Engineer: The binder covers a largely helical surface of 4a-hydroxytetrahydrobiopterin dehydratase from Aspergillus. It is a 66-residue minibinder that contacts those helices with its strands.

Target sequence: MASTNAAQWSEGTDHAEADPLLNTLLQQGWQLNDDANAIRKYFRFNTYTKVMDYANCIAIKSKRANHHSELTLKARSVTVLWTTHVPKGLSMKDLRMAEFCEMAAKEMVLAVEGGQEEECGPCGG

Starting binder: MREEIRTYILRHDGETLTMTVLDIYDDNDEIIKSYVAATIKDEKGNIKPYAAITTYENGEVKIRYQ

Computed backbone of the complex, before any changes:
Amino acid sequence: MASTNAAQWSEGTDHAEADPLLNTLLQQGWQLNDDANAIRKYFRFNTYTKVMDYANCIAIKSKRANHHSELTLKARSVTVLWTTHVPKGLSMKDLRMAEFCEMAAKEMVLAVEGGQEEECGPCGG
Amino acid sequence: MREEIRTYILRHDGETLTMTVLDIYDDNDEIIKSYVAATIKDEKGNIKPYAAITTYENGEVKIRYQ
């Protein structure tokens, strides 16, 4: 039963467009729930600073897209769940937001930290 | 007093979200204040402030969109 693209799509979803995007997300570690109408992924971060940066980033994008996730925050992790309630199912918005979540996680890992803490660490402080 | 700035640039769906975080720490390395500012560059290339989140030492949070 695992690994099938038997998603319960929200009504009106273009399956030809959605299927390849969902397949990519599944390969990236997203998982369909039992009802196949939501996708979820656990993201691990090395610091709580990155957890909060990630959460704020996702929240801001969600507000912009007028599409909202479930976020579960812990000291070193964020779990993200996307689903569409009306029409009920998995939608293109869910997939595009999950794609954004992947990009944001990569950016949080690659971002340069601290304006004052370059390669030469703090000598006086 | 120490400041830390982090900037994230995310291009998605024809838009660019730029989120900048400024954390301000006291001499004991405890956070005093945090600012998050985000701008959106839309599909037409117009850049506008979109969100601001301020977190204070006492835990109060102020949020503004658009």

Analyst: That surface has a nonpolar middle, including C57, I60, F100 and M103, bordered by charged residues such as D53, K61 and R64. All structures and outcomes here are computed, not measured.

Engineer: The first trial is R6I. Binder R6 rests against target T49 and forms a salt bridge with D53. Does the variant outperform the starting design, our baseline?

Analyst: No, it is predicted to underperform. I6 touches target A111 instead, which probably cannot repay the lost charge pairing.

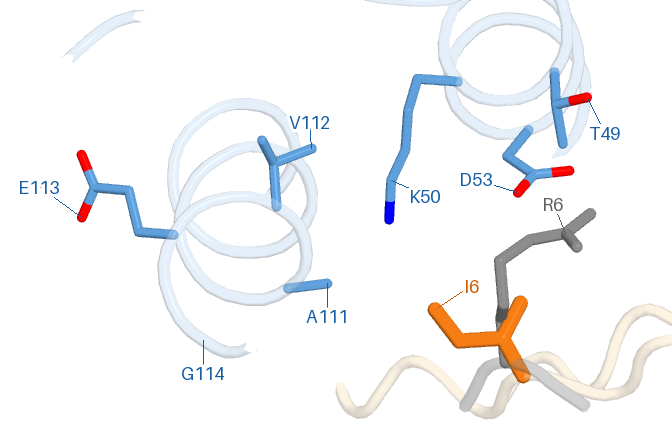
R6I near target T49, D53 and A111, with the old side chain gray, the new one orange and target residues blue. Dashes in these pictures mark polar contacts in a single prediction; the text goes by what most predictions agree on, which may be fewer bonds.

Engineer: Binder H12 lies against target R96, E99, F100 and M103, hydrogen bonding to E99 and the R96 backbone. Which way does affinity move with H12F?

Analyst: Upward, in the prediction, so H12F enters the baseline. F12 gives up the hydrogen bonds but keeps E99, F100 and M103, suggesting this patch prefers a nonpolar ring. Elsewhere, some contact with target I60 is lost, while binder E15 pairs with target K61, and binder Y65 meets target A59 and hydrogen bonds to N56.

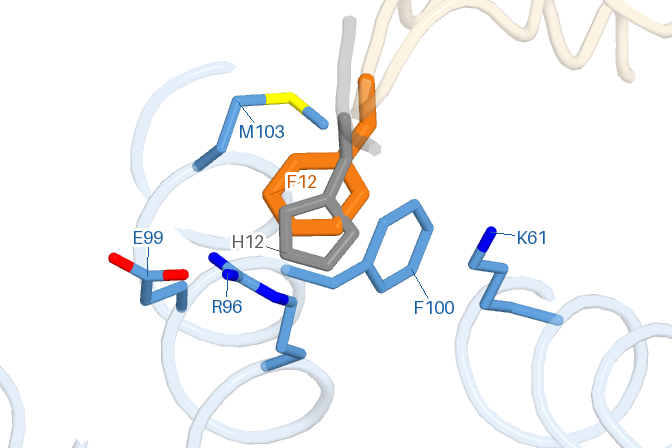
H12F with target R96, E99, F100 and M103.

Engineer: Binder I5 has no steady target contact. Is I5T enhancing, neutral or detrimental?

Analyst: Detrimental to predicted affinity. T5 makes no steady contact either, but binder Y65 trades target N56 and A59 for K63. Any effect is presumably indirect, perhaps through the binder's fold.

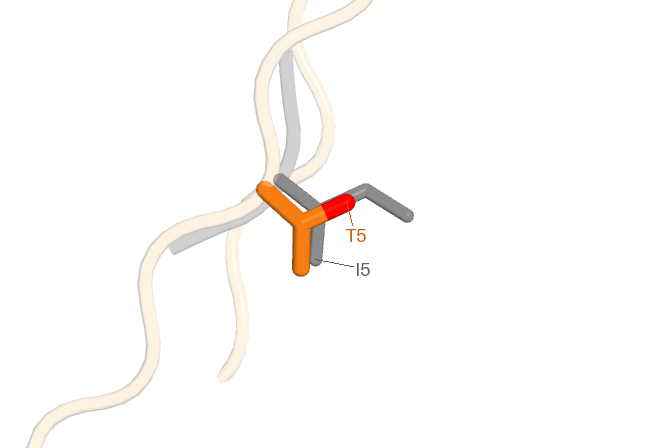
I5T, with no target residue close enough to draw.

Engineer: Binder L17 leans on target F100. Can I order L17I without worrying about losing binding?

Analyst: No, predicted binding drops. I17 adds target I60 and K61, but binder F12 trades M103 for K61, and binder Y65 loses N56 and A59. Branching close to the backbone may crowd the neighboring side chains.

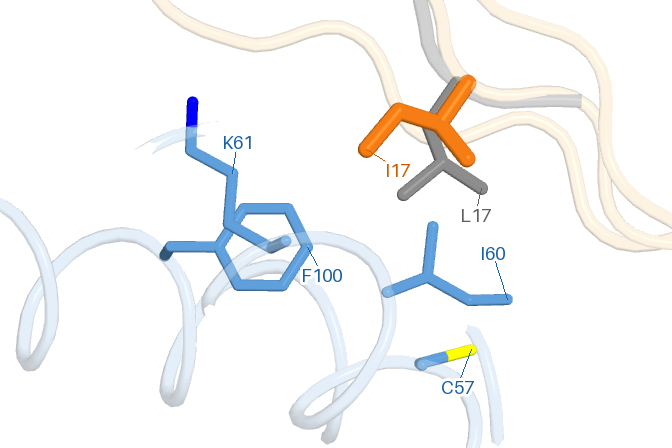
L17I with target C57, I60, K61 and F100.

Engineer: Binder L10 sits against target M103, A104 and E107, F12 covers E99, F100 and M103, and D42 grazes target R64. What would you expect from L10E/F12A/D42E?

Analyst: Expect much weaker binding, in a different pose. E10 pairs with target K61, A12 has a backbone hydrogen bond to target R64, and E42 has no steady partner. Removing two nonpolar anchors probably dislodges the binder, though no single change is isolated.

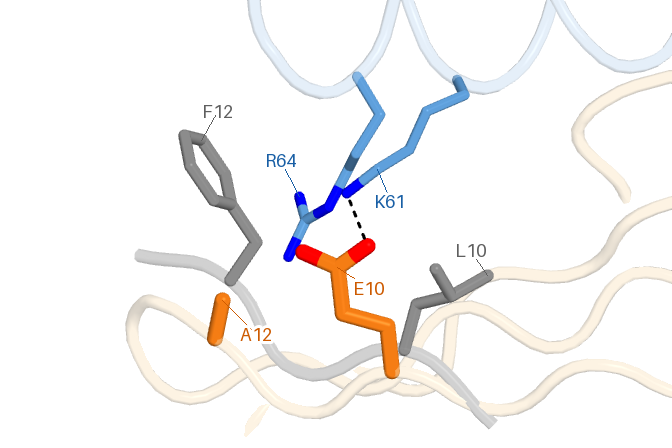
L10E and F12A with target K61 and R64, the old binder laid onto the new pose.

Engineer: Binder I9 brushes target E107, L10 meets M103, A104 and E107, and Y50 lies across target I60, K63 and R64. Does I9R/L10H/Y50W outperform the baseline?

Analyst: No, it is predicted to do far worse, and no reliable binding arrangement emerges. A polar histidine may suit the site around position 10 poorly, but either companion change could be responsible.

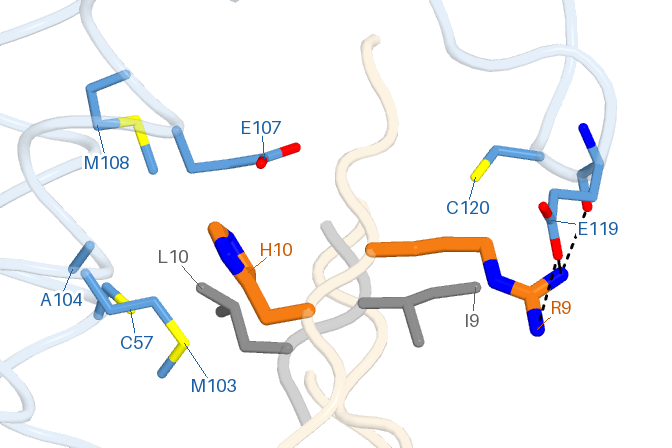
L10H and I9R with target C57, M103, A104, E107 and M108.

Engineer: Binder D23 only skims target T49. Where does affinity go with D23E?

Analyst: Sharply downward, as modelled. E23 comes close to target D53. The binder's charge is unchanged, but the longer side chain likely carries it far enough to cause repulsion.

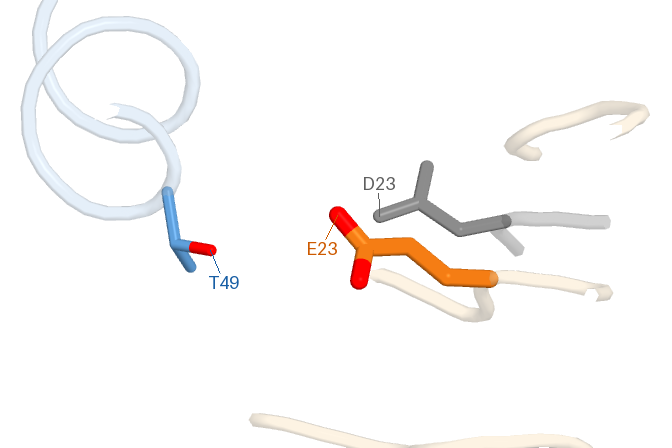
D23E with target T49.

Engineer: Binder R11 has marginal contact with target M103. How would you classify R11E?

Analyst: Detrimental, by the prediction. E11 has the same faint contact, so packing does not explain it. The added negative charge may be unwelcome near a helix carrying target E99 and E107.

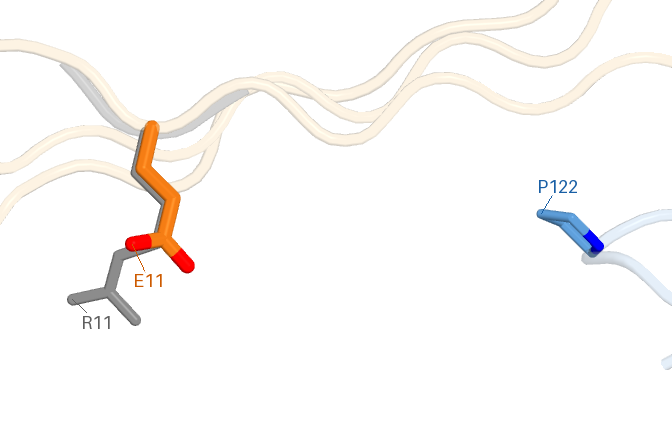
R11E with target P122.

Engineer: Binder Y50 still spans target I60, K63 and R64. Can I order Y50R without risking binding?

Analyst: No, computed binding falls steeply. R50 hardly reaches target I60 and R64, and binder Y65 loses its hydrogen bond to N56, despite some new packing elsewhere. A flat ring can lie along the carbon chains of lysine and arginine, whereas another positive charge is probably repelled.

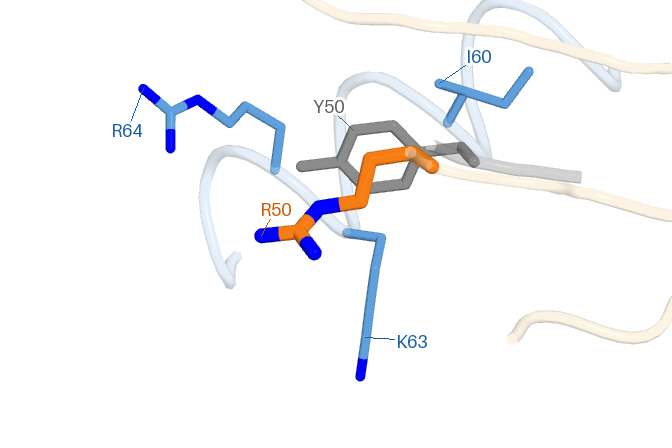
Y50R with target I60, K63 and R64.

Engineer: Binder E3 has no lasting contact with the target. What would you expect from E3A?

Analyst: Expect stronger binding, so E3A joins H12F in the baseline. A3 makes no steady contact either, leaving the reason unclear. Shedding a negative charge might ease long-range repulsion from the target's acidic tail.

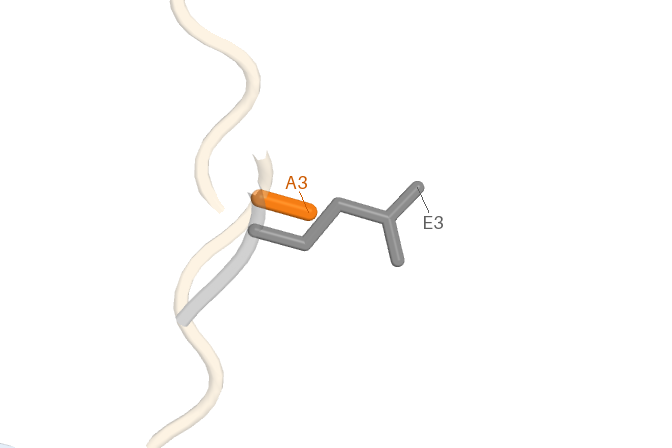
E3A, with no target residue near enough to show.

Engineer: Binder M19 nestles against target D53, N56 and C57, I31 sits in a loop without steady contact, and Y50 covers target I60, K63 and R64. Does M19R/I31L/Y50F beat the baseline?

Analyst: No, predicted binding is far worse, and the binder has no dependable placement. Burying a bulky charge at position 19 is a plausible cause, but the changes cannot be separated.

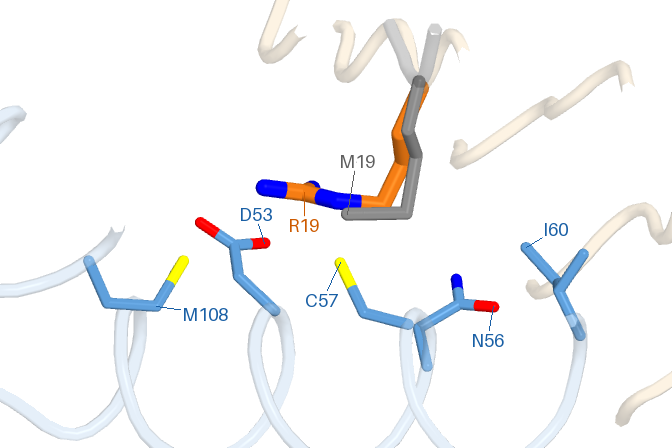
M19R with target D53, N56, C57, I60 and M108.

Engineer: The binder's own R64 has no steady target contact. Which direction does affinity take with R64E?

Analyst: Far downward, in the model. E64 has no steady partner either. Binder L10 gains target C57 and binder L17 gains I60, while neighboring Y65 trades N56 and A59 for K63. Reversing the charge may disturb that strand, though the contacts hardly explain so large a drop.

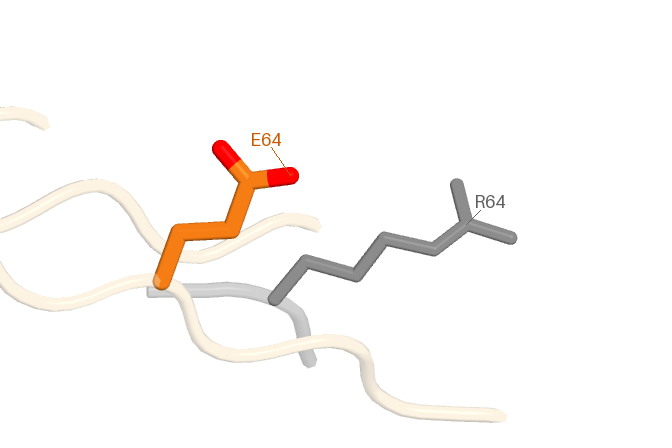
Binder R64E, with the old binder laid onto the new pose and no target residue close enough to draw.

Engineer: Binder L10 contacts target M103, A104 and E107, L17 touches F100, and I53 has no steady partner. Is L10F/L17M/I53T enhancing, neutral or detrimental?

Analyst: Enhancing, as predicted, and all three enter the baseline. F10 keeps the leucine's contacts and adds target C57 and M108. M17 exchanges F100 for C57, I60 and K61, while T53 has no steady contact. A larger ring and a flexible, unbranched chain may fill the space between the helices better, but the credit belongs to the set.

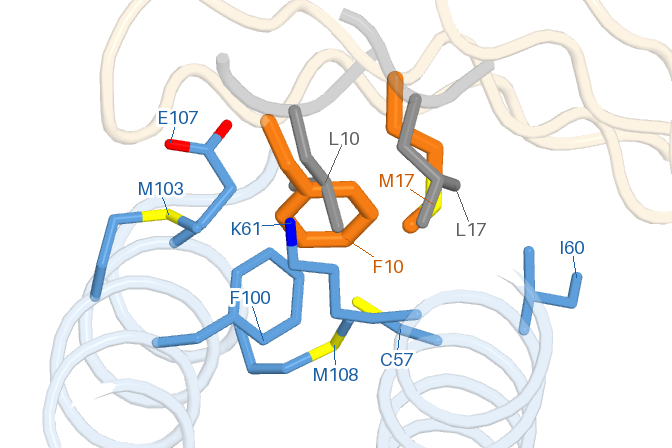
L10F and L17M with target C57, I60, K61, F100, M103, E107 and M108.

Engineer: Binder A3 now just brushes target E118. Can I order A3N without losing binding?

Analyst: Yes, predicted binding holds about steady, and the baseline keeps A3. N3 makes no steady contact. Both residues are uncharged, consistent with removal of the glutamate being what mattered here.

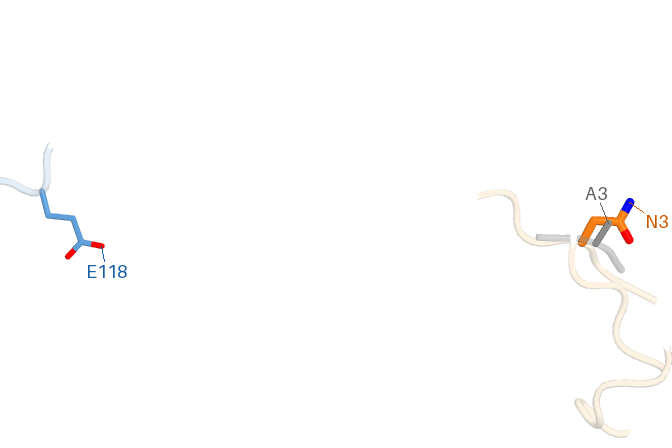
A3N with target E118.

Engineer: Binder R2 has no steady contact, A3 grazes target E118, and I40 rests on target R64. What would you expect from R2Y/A3I/I40D?

Analyst: Expect much weaker binding. Y2 and I3 find no steady partners. D40 forms a salt bridge with target R64, but binder E15 loses its own bridge to that residue, binder M17 loses K61, and binder Y65 loses its hydrogen bond to N56. The new acid may simply compete with E15, although the other changes could contribute.

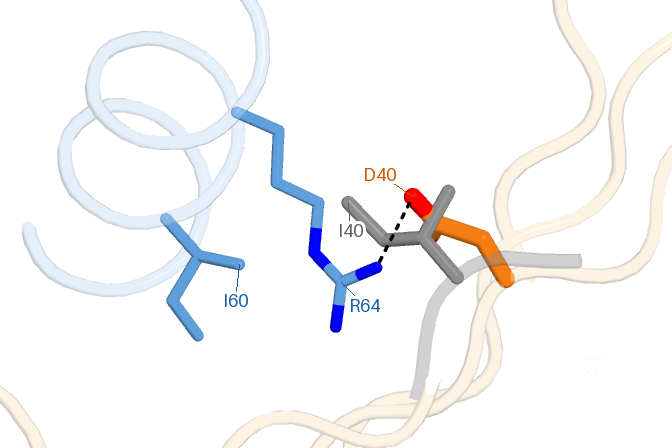
I40D with target I60 and R64.

Engineer: Binder R6 touches target T49 and pairs with D53, F10 contacts C57, M103, A104, E107 and M108, and Y65 meets A59 and hydrogen bonds to N56. Does R6L/F10V/Y65L outperform the baseline?

Analyst: No, it is predicted to underperform. L6 moves to target A111, V112 and E113. V10 gains target F100 but loses C57 and M108, and L65 touches A59, I60 and K63 without the hydrogen bond. Lost polar partners and a smaller anchor probably outweigh the new packing, with the lost salt bridge echoing R6I.

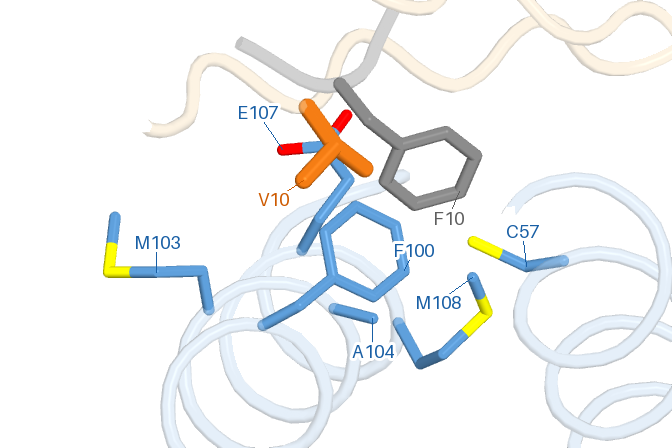
F10V with target C57, F100, M103, A104, E107 and M108.

Engineer: Which design is best overall?

Analyst: The one carrying E3A/L10F/H12F/L17M/I53T. It is predicted to bind far better than the start, with a confidently modelled interface.

Final binder: MRAEIRTYIFRFDGETMTMTVLDIYDDNDEIIKSYVAATIKDEKGNIKPYAATTTYENGEVKIRYQ

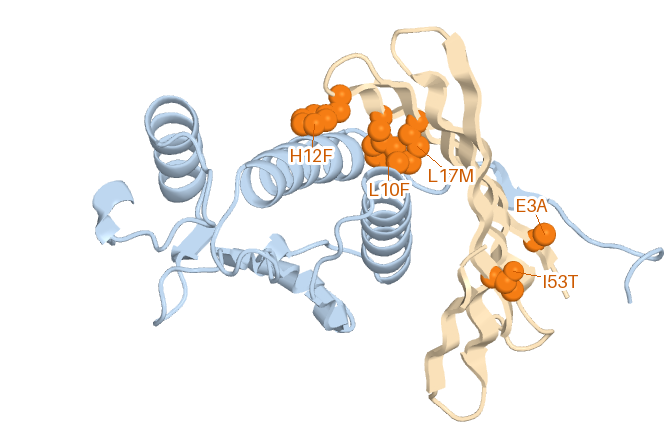
The final complex, with the target pale blue, the binder pale orange and side chains that differ from the start as orange spheres.

Engineer: What does this target want from a binder?

Analyst: The predictions favor a nonpolar center: binder F12 over target F100 and M103, F10 reaching C57 and M108, and methionines at 17 and 19 along the helix bearing C57. Only F12 has a predicted gain of its own, since F10 and M17 arrived as part of a set.

Around that center, they favor complementary charges, with binder R6 at target D53, D13 at R96, and E15 at K61 and R64. Binder Y50 lies across target I60, K63 and R64, while binder Y8 and Y65 hydrogen bond to target D53 and N56, respectively. Binder position 3 does well with uncharged alanine or asparagine.

They disfavor isoleucine at binder positions 6 and 17, threonine at 5, arginine at 50, and glutamate at 11, 23 or 64. Combinations that put polar residues at 10 or 19 also fare badly. A new salt bridge does not guarantee better predicted binding, and residues with no steady target contact can still matter.